The starting design is a 70-residue minibinder that sits against a dienelactone hydrolase family protein from Myxococcota.

Target sequence: MRGADVTIPGDASHGDASSPAYANVPAGATRGMVVIHEIFGRQPDIDRVVDRFATRGYAAVAPDLFHEGALRCIRAVMSAMSSGVEVAPVRRALRARQWLCDQAGLSAPQVGIIGFCFGGGFALLAGPGWGAVSTNYGEVPPTERMRGIGPVIGCYGGRDLPFRAKGALLTERLAPLGVVPEVHTFPSAGHAFLTEGDHPVATVLTWPMLHAGYDPLSAPEAWSKIEAFFDRTLSPKTDGAAK

Starting binder sequence: RRRRSRDDRTPDDFFDIFDEVFSEDDLRSFDPEDIIAVVSNLYFLFQLLDDDDDLEDALRAQKRALKARQ

This is the structural model for those sequences.
């Protein structure tokens, strides 16, 4: 039931180094999930999300996007929201997807991407070309950055002042692309309510704005909706599927 | 002076102001986790602020607090 640390080869054509990840690939997996960590990097709570998807039969992996520097990654991703320039963190997510496909015999449409906070905005930015996207209490890129994105689910906390309106923004920005996201806002929840992370510095300093922390009232329902969404939107691989 | 609405602001706008406050030497001297906390907390504050000068003032206060801990 527990996963393991793995090394994912970087994109050699861009000179990208290999990077660590946490993966859990159950036998007979028919779908895949790449899990994108929060602004504090890969923490045990993200590893638990990988294991959660694996328990449901997904081949899952969480790449460490901060391996070559957290601030460098954050700046690159946030700048790419405006510019659209390809950045190394997005290539690392694509390599993680390819790694899952190689490990479990999957193809790209069978693999979703889910992200939290920083990773939520990242999941939308990287989302074009993925089978389905789950964004959670994160930034919403401009419409142009999401062209070609597939099905989207967004989850938000009603007590998360900076982000509680981002679900409406997501709906608005996807509308020109002909995509209608499934959006849920949980009135009692703050920021980072889906994961049982231990980030006391951020929690203490930002409580008045974010009410950050796992919400046992909202999280089970939100996870149920996210899991049903991916079960519905990601076609499982079939035994006879060829070329 | 031109003011931007919250809906018009981008992550680049945050980092333009951040870069005016934190030099490359500052980034090398401060604990990386402290820098990430400043970015995280003040990007969230930026989402709620009406005025870029308020963000700059907040960033300068955080830098002073980090220097005091050295």

Binder helix 1 lies along a target helix, with Phe15 against target Ile74, Arg75 and Met78. Binder Asp19 forms a salt bridge with target Arg75, and binder Asp12 hydrogen-bonds to target Ser82. From helix 2, Leu27 meets target Leu71. Helix 3 crosses a largely nonpolar surface, where binder Phe44 reaches target Cys117, Phe163, His191 and Leu210. All structures and outcomes here are computed, and none has been tested experimentally.

## Design 1

Gln47Asn outperforms the starting design in silico. Binder Gln47, on helix 3, touches target Pro162 and hydrogen-bonds to target Lys166. Asparagine keeps both interactions and adds contact with target Phe163, suggesting that the shorter amide fits more closely. Helix 1 also gains contacts with target Met78 and Met81. This design becomes the current lead.

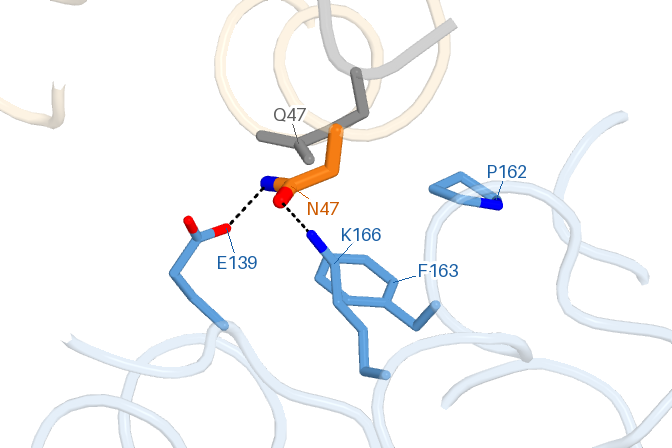
Gln47Asn beside target Glu139, Pro162, Phe163 and Lys166, with the old side chain gray, the new one orange and target residues blue. These views use one predicted model apiece and draw its polar contacts as dashes; the text follows the consensus of the predictions, so the two can differ.

## Design 2

With Ser40Tyr, predicted binding is weaker than for the current lead. On helix 3, the tyrosine keeps the serine's contacts with target Ile39 and Phe40 and extends to target Ala202. However, binder Phe44 loses target Thr206, and binder Asn47 loses target Pro162. The new ring may crowd Phe44, one helical turn away. The edit is dropped.

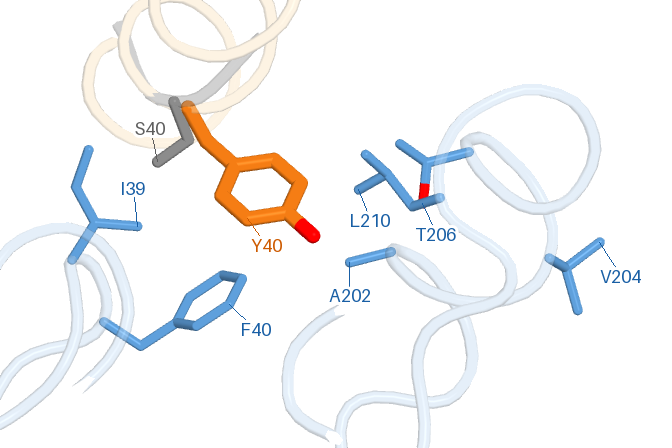
Ser40Tyr with target Ile39, Phe40 and Ala202.

## Design 3

Asp12Asn and Phe44Trp together underperform by a wide margin in silico. Binder residue 12 gives up its backbone hydrogen bond to target Ser82 and rests against target Ser79. The tryptophan gains target Pro162 but loses Cys117, His191 and Thr206, so it may be too bulky to sit where phenylalanine does. Either edit could be responsible, and neither is kept.

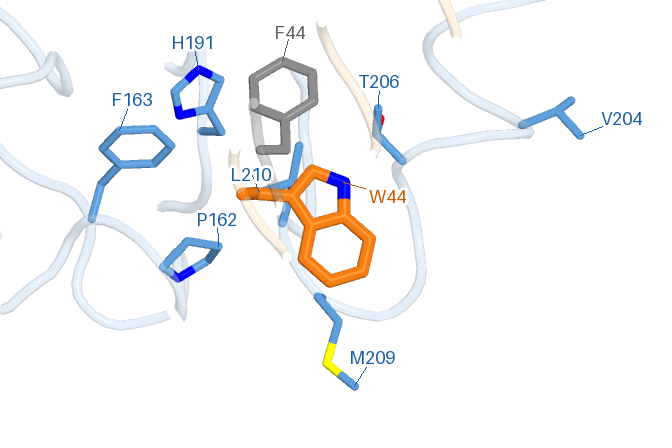
Phe44Trp with target Pro162, Phe163, His191 and Leu210.

## Design 4

Phe15Thr leaves predicted binding about the same. Binder Phe15 covers target Leu71, Ile74, Arg75 and Met78, whereas threonine reaches only Arg75. Binder Phe14 and Phe18 pick up target Ile74 and Leu71, respectively, which probably compensates. The current lead keeps Phe15.

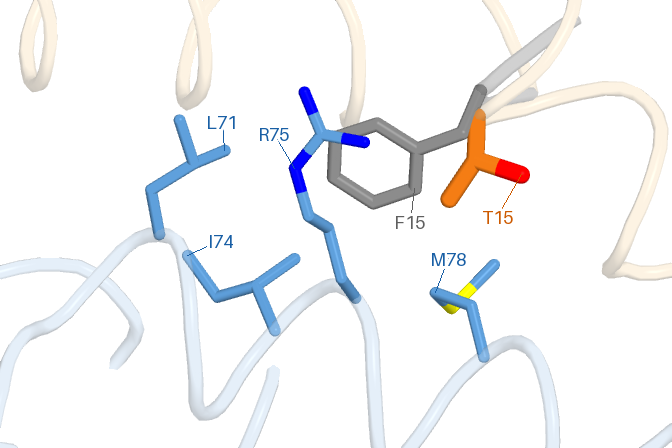
Phe15Thr with target Leu71, Ile74, Arg75 and Met78.

## Design 5

Combining Asn41Arg with Phe44Tyr makes predicted binding far weaker. In the current lead, binder Asn41 hydrogen-bonds to target Thr206. The edits put a long, charged side chain there and add a hydroxyl to the neighboring ring, in mostly nonpolar surroundings. The binder has no reliable placement, so the new contacts cannot be assessed. Both edits are discarded.

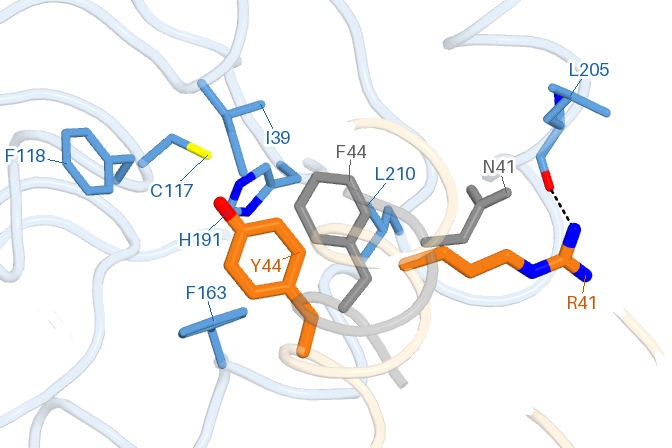
Phe44Tyr and Asn41Arg with target Cys117, Phe163, His191, Leu205 and Leu210.

## Design 6

Asp12Ser underperforms the current lead in silico. The serine only grazes target Met78, Ser79 and Ser82, and the backbone hydrogen bond to Ser82 disappears. Binder Tyr43 trades target Phe118 for Met78, while binder Phe44 loses target Thr206. Losing the hydrogen bond without a replacement may loosen the fit. Asp12 stays.

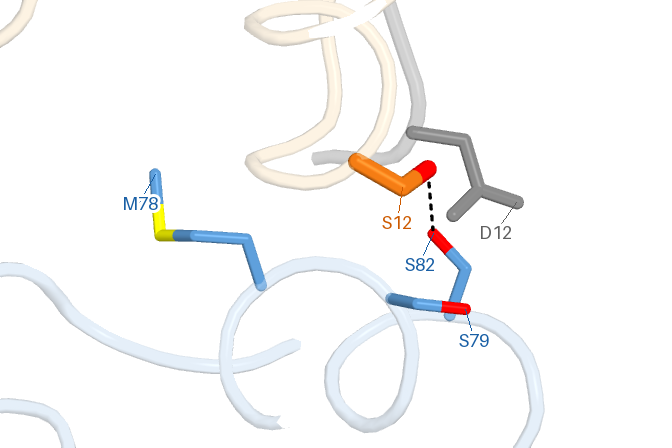
Asp12Ser with target Met78, Ser79 and Ser82.

## Design 7

Predicted binding falls sharply with Asn41Ser, and the edit is rejected. The binder's position on the target becomes uncertain. Serine can form hydrogen bonds, but it may be too short to reproduce the way the binder's asparagine meets target Thr206.

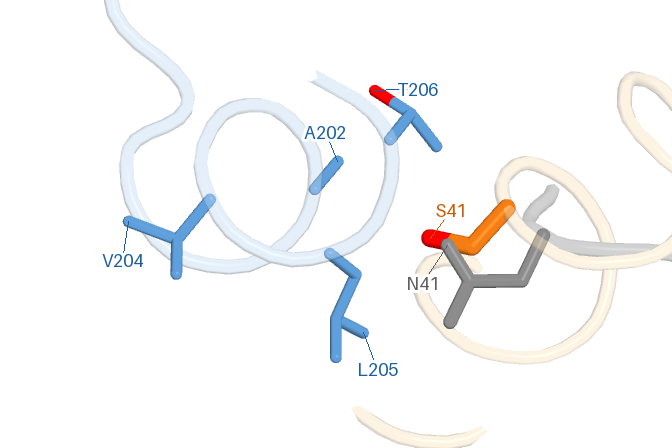
Asn41Ser with target Ala202, Val204, Leu205 and Thr206.

## Design 8

The pair Asp12Phe and Phe44Met gives weaker predicted binding. Binder Phe12 lies against target Met78 and Ser79 but lacks the bond to Ser82. Binder Met44 retains target Phe163, His191 and Leu210, exchanging Cys117 and Thr206 for Pro162. Binder Phe14, Val39 and Tyr43 also lose contacts, and gains by binder Pro11 and Ile36 apparently do not compensate. The current lead is unchanged.

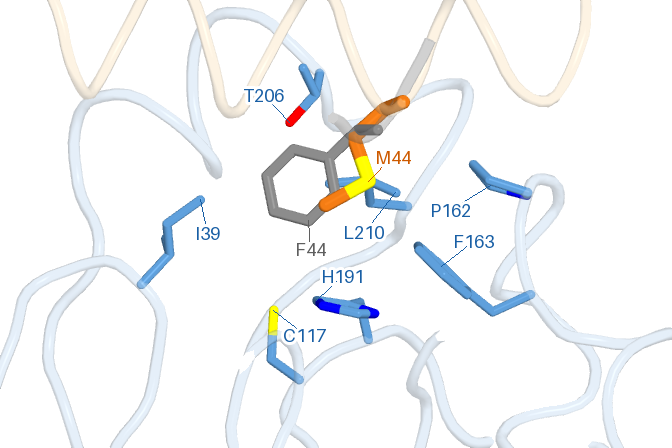
Phe44Met with target Cys117, Pro162, Phe163, His191 and Leu210.

## Design 9

Asn41Met falls far behind the current lead in silico and is set aside. No dependable binding arrangement emerges. Methionine offers length but lacks the amide with which the binder meets target Thr206. Together with the serine result, this suggests that both the size and the polarity of asparagine matter.

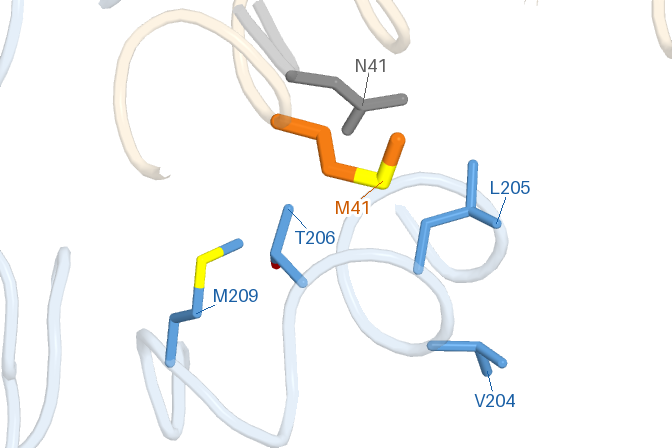
Asn41Met with target Val204, Leu205, Thr206 and Met209.

## Design 10

Pro11Asp, Phe14Leu, Ser40Thr and Phe44Ile together weaken predicted binding greatly. In the current lead, binder Pro11 and Phe14 both touch target Met78. The edits bring a charge and a smaller side chain to that nonpolar patch, and add two beta-branched residues, which favor helices poorly, to helix 3. The complex is too uncertain to separate these effects, and none is retained.

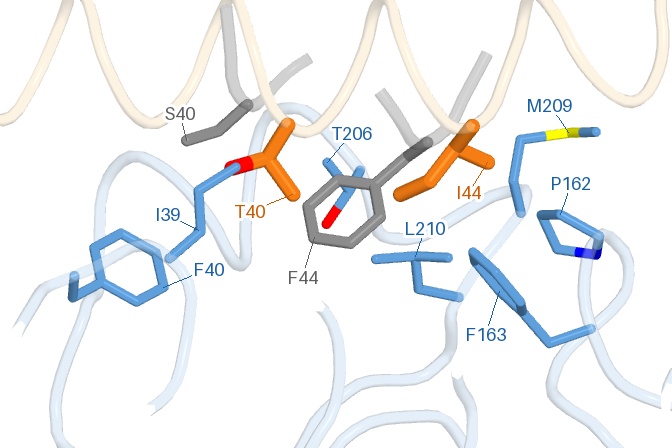
Phe44Ile and Ser40Thr with target Ile39, Phe40, Phe163 and Leu210.

## Design 11

A design carrying Asp12Leu, Asp19Gln, Tyr43Ile and Phe44Leu underperforms heavily in silico. It removes the binder charge that pairs with target Arg75 and replaces both helix 3 rings that touch target Phe163. These losses are plausible causes, but there is no trustworthy pose in which to examine them. The current lead stands.

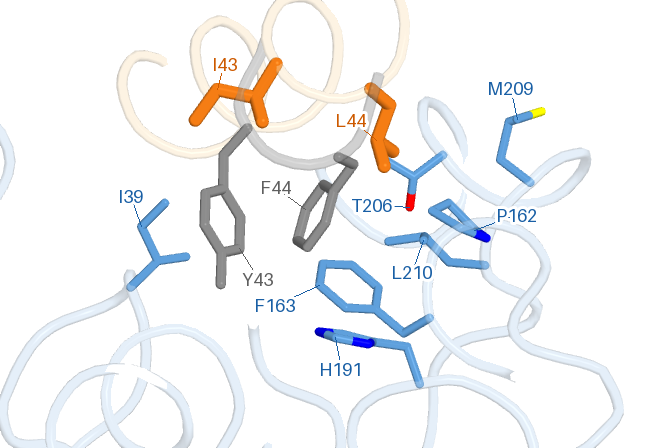
Phe44Leu and Tyr43Ile with target Ile39, Phe163, His191 and Leu210.

## Design 12

With Phe15Asp, Leu27His, Tyr43Ile and Phe44Met, predicted binding is far weaker. Binder Phe15 and Leu27 both cover target Leu71, so polar replacements may suit that patch poorly, while helix 3 also loses two rings. The binder finds no well-defined position, leaving the cause unresolved. All four edits are dropped.

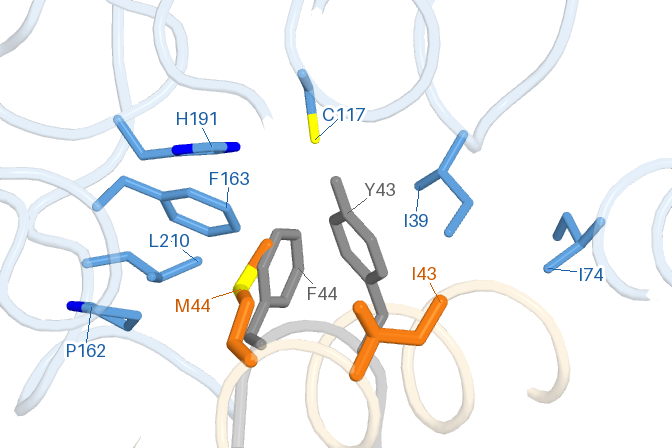
Phe44Met and Tyr43Ile with target Ile39, Cys117, Phe163 and His191.

## Design 13

Ser40Tyr, Tyr43Met, Phe44Ala and Ala58Phe together outperform the current lead in silico. Binder Tyr40 keeps target Ile39 and Phe40 and also reaches Ala202, His191 and Leu210, the last two previously touched by binder Phe44. Binder Ala44 contacts only target Pro162 and Leu210, and binder Met43 retains Phe163. Residue 58, on helix 4, makes no consistent target contact before or after.

Since Ser40Tyr alone underperforms, its effect appears to depend on its neighbors. Alanine at 44 may make room for the ring, although no design isolates this pairing. All four edits enter the current lead.

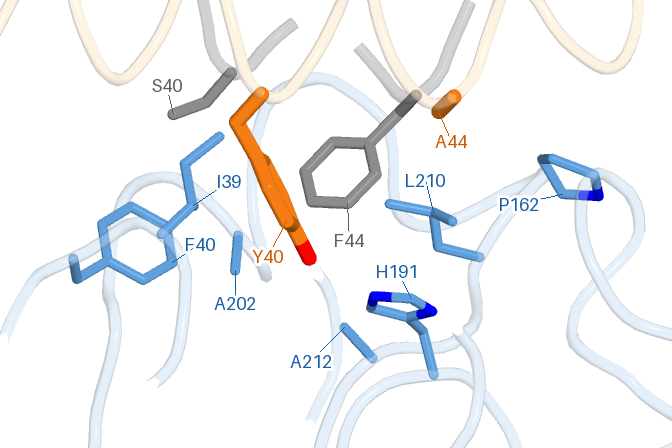
Phe44Ala and Ser40Tyr with target Ile39, Phe40, His191, Ala202 and Leu210.

## Design 14

Predicted binding weakens with Pro11Tyr, Asp12Met, Ile36Val and Tyr40Leu. Binder Tyr11 gains a hydrogen bond to target Glu139, but Met12 loses the one to target Ser82. Binder Val36 no longer reaches target Ala70, and Leu40 gives up target His191 and Ala202. Binder Ala44 and Leu48 also shed contacts. Reduced coverage by helix 3 may outweigh the gains, and the edits are not kept.

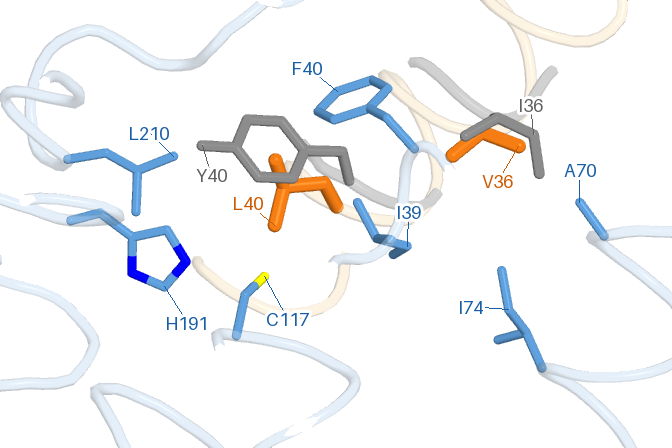
Tyr40Leu and Ile36Val with target Ile39, Phe40, Ala70, His191 and Leu210.

## Design 15

Asp12Gly with Leu45Met strengthens predicted binding. The glycine only brushes the target, but binder Thr10 now supplies a hydrogen bond to target Ser82, perhaps helped by a more flexible backbone. Binder Met45 touches target Met209, as leucine does. Binder Met43 gains target His191 as Tyr40 loses it, and binder Pro11 loses target Met78. The contacts do not reveal which edit matters more, and both join the current lead.

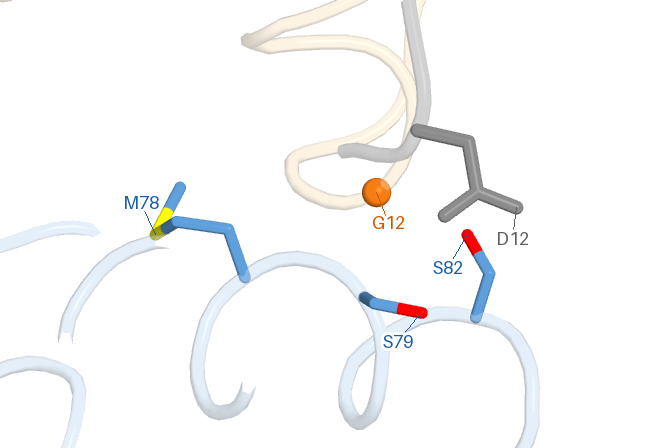
Asp12Gly with target Met78, Ser79 and Ser82.

## Design 16

Leu27Lys, Val39Ala, Asn47Val and Phe58Arg jointly underperform by a large margin in silico. In the current lead, binder Asn47 hydrogen-bonds to target Glu139 and Lys166, which a valine side chain cannot do. Binder Leu27 and Phe58 cover target Leu71 and Leu205, both poor partners for charged groups, and binder Val39 meets target Ile39 and Ile74. The new pose is unreliable, so no single loss can be blamed. None of the edits is adopted.

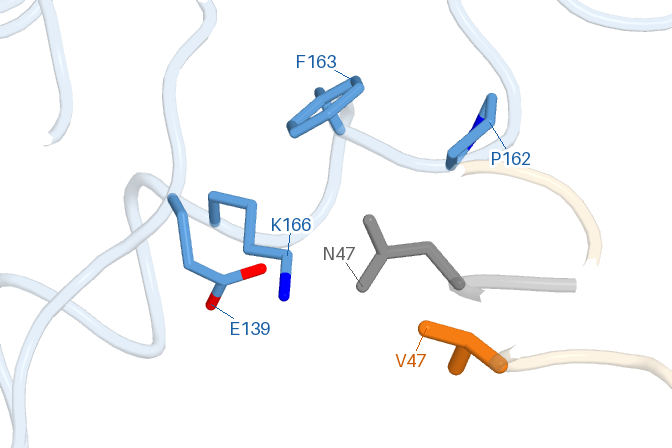
Asn47Val with target Glu139, Pro162, Phe163 and Lys166.

## What the predictions favor

Design 15 is the best overall, with a confidently modelled interface and far stronger predicted binding than the start. It carries Asp12Gly, Ser40Tyr, Tyr43Met, Phe44Ala, Leu45Met, Gln47Asn and Ala58Phe.

Final binder sequence: RRRRSRDDRTPGDFFDIFDEVFSEDDLRSFDPEDIIAVVYNLMAMFNLLDDDDDLEDFLRAQKRALKARQ

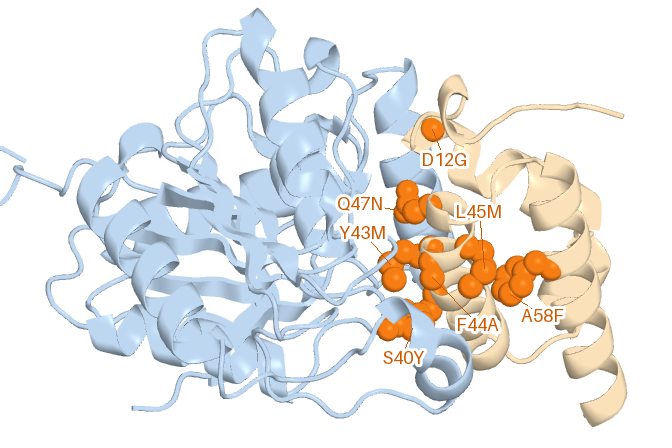
The final complex, with the target pale blue, the binder pale orange and side chains that differ from the start as orange spheres.

The predictions favor a largely nonpolar helix 3 with well-placed amides. Binder Tyr40 spans target Ile39, Phe40, Ala202 and Leu210, accompanied by a small residue at 44 and by Met43 against target Cys117, Phe163 and His191. Binder Met45 and Leu48 cover target Met209. Asparagine is preferred at 41, beside target Thr206, and at 47, between target Glu139 and Lys166.

Elsewhere, the favored design covers target Leu71, Ile74 and Met78 with hydrophobic side chains at binder positions 14, 15, 27, 35 and 39, although 15 tolerates threonine. It also keeps an acid at 19 for target Arg75 and a hydrogen bond to target Ser82.

The predictions argue against replacing binder Asn41, adding a ring at 40 while Phe44 remains, and losing the bond to target Ser82 without a substitute. Charged residues against the target's nonpolar patches also look unfavorable, though that evidence comes only from combined edits.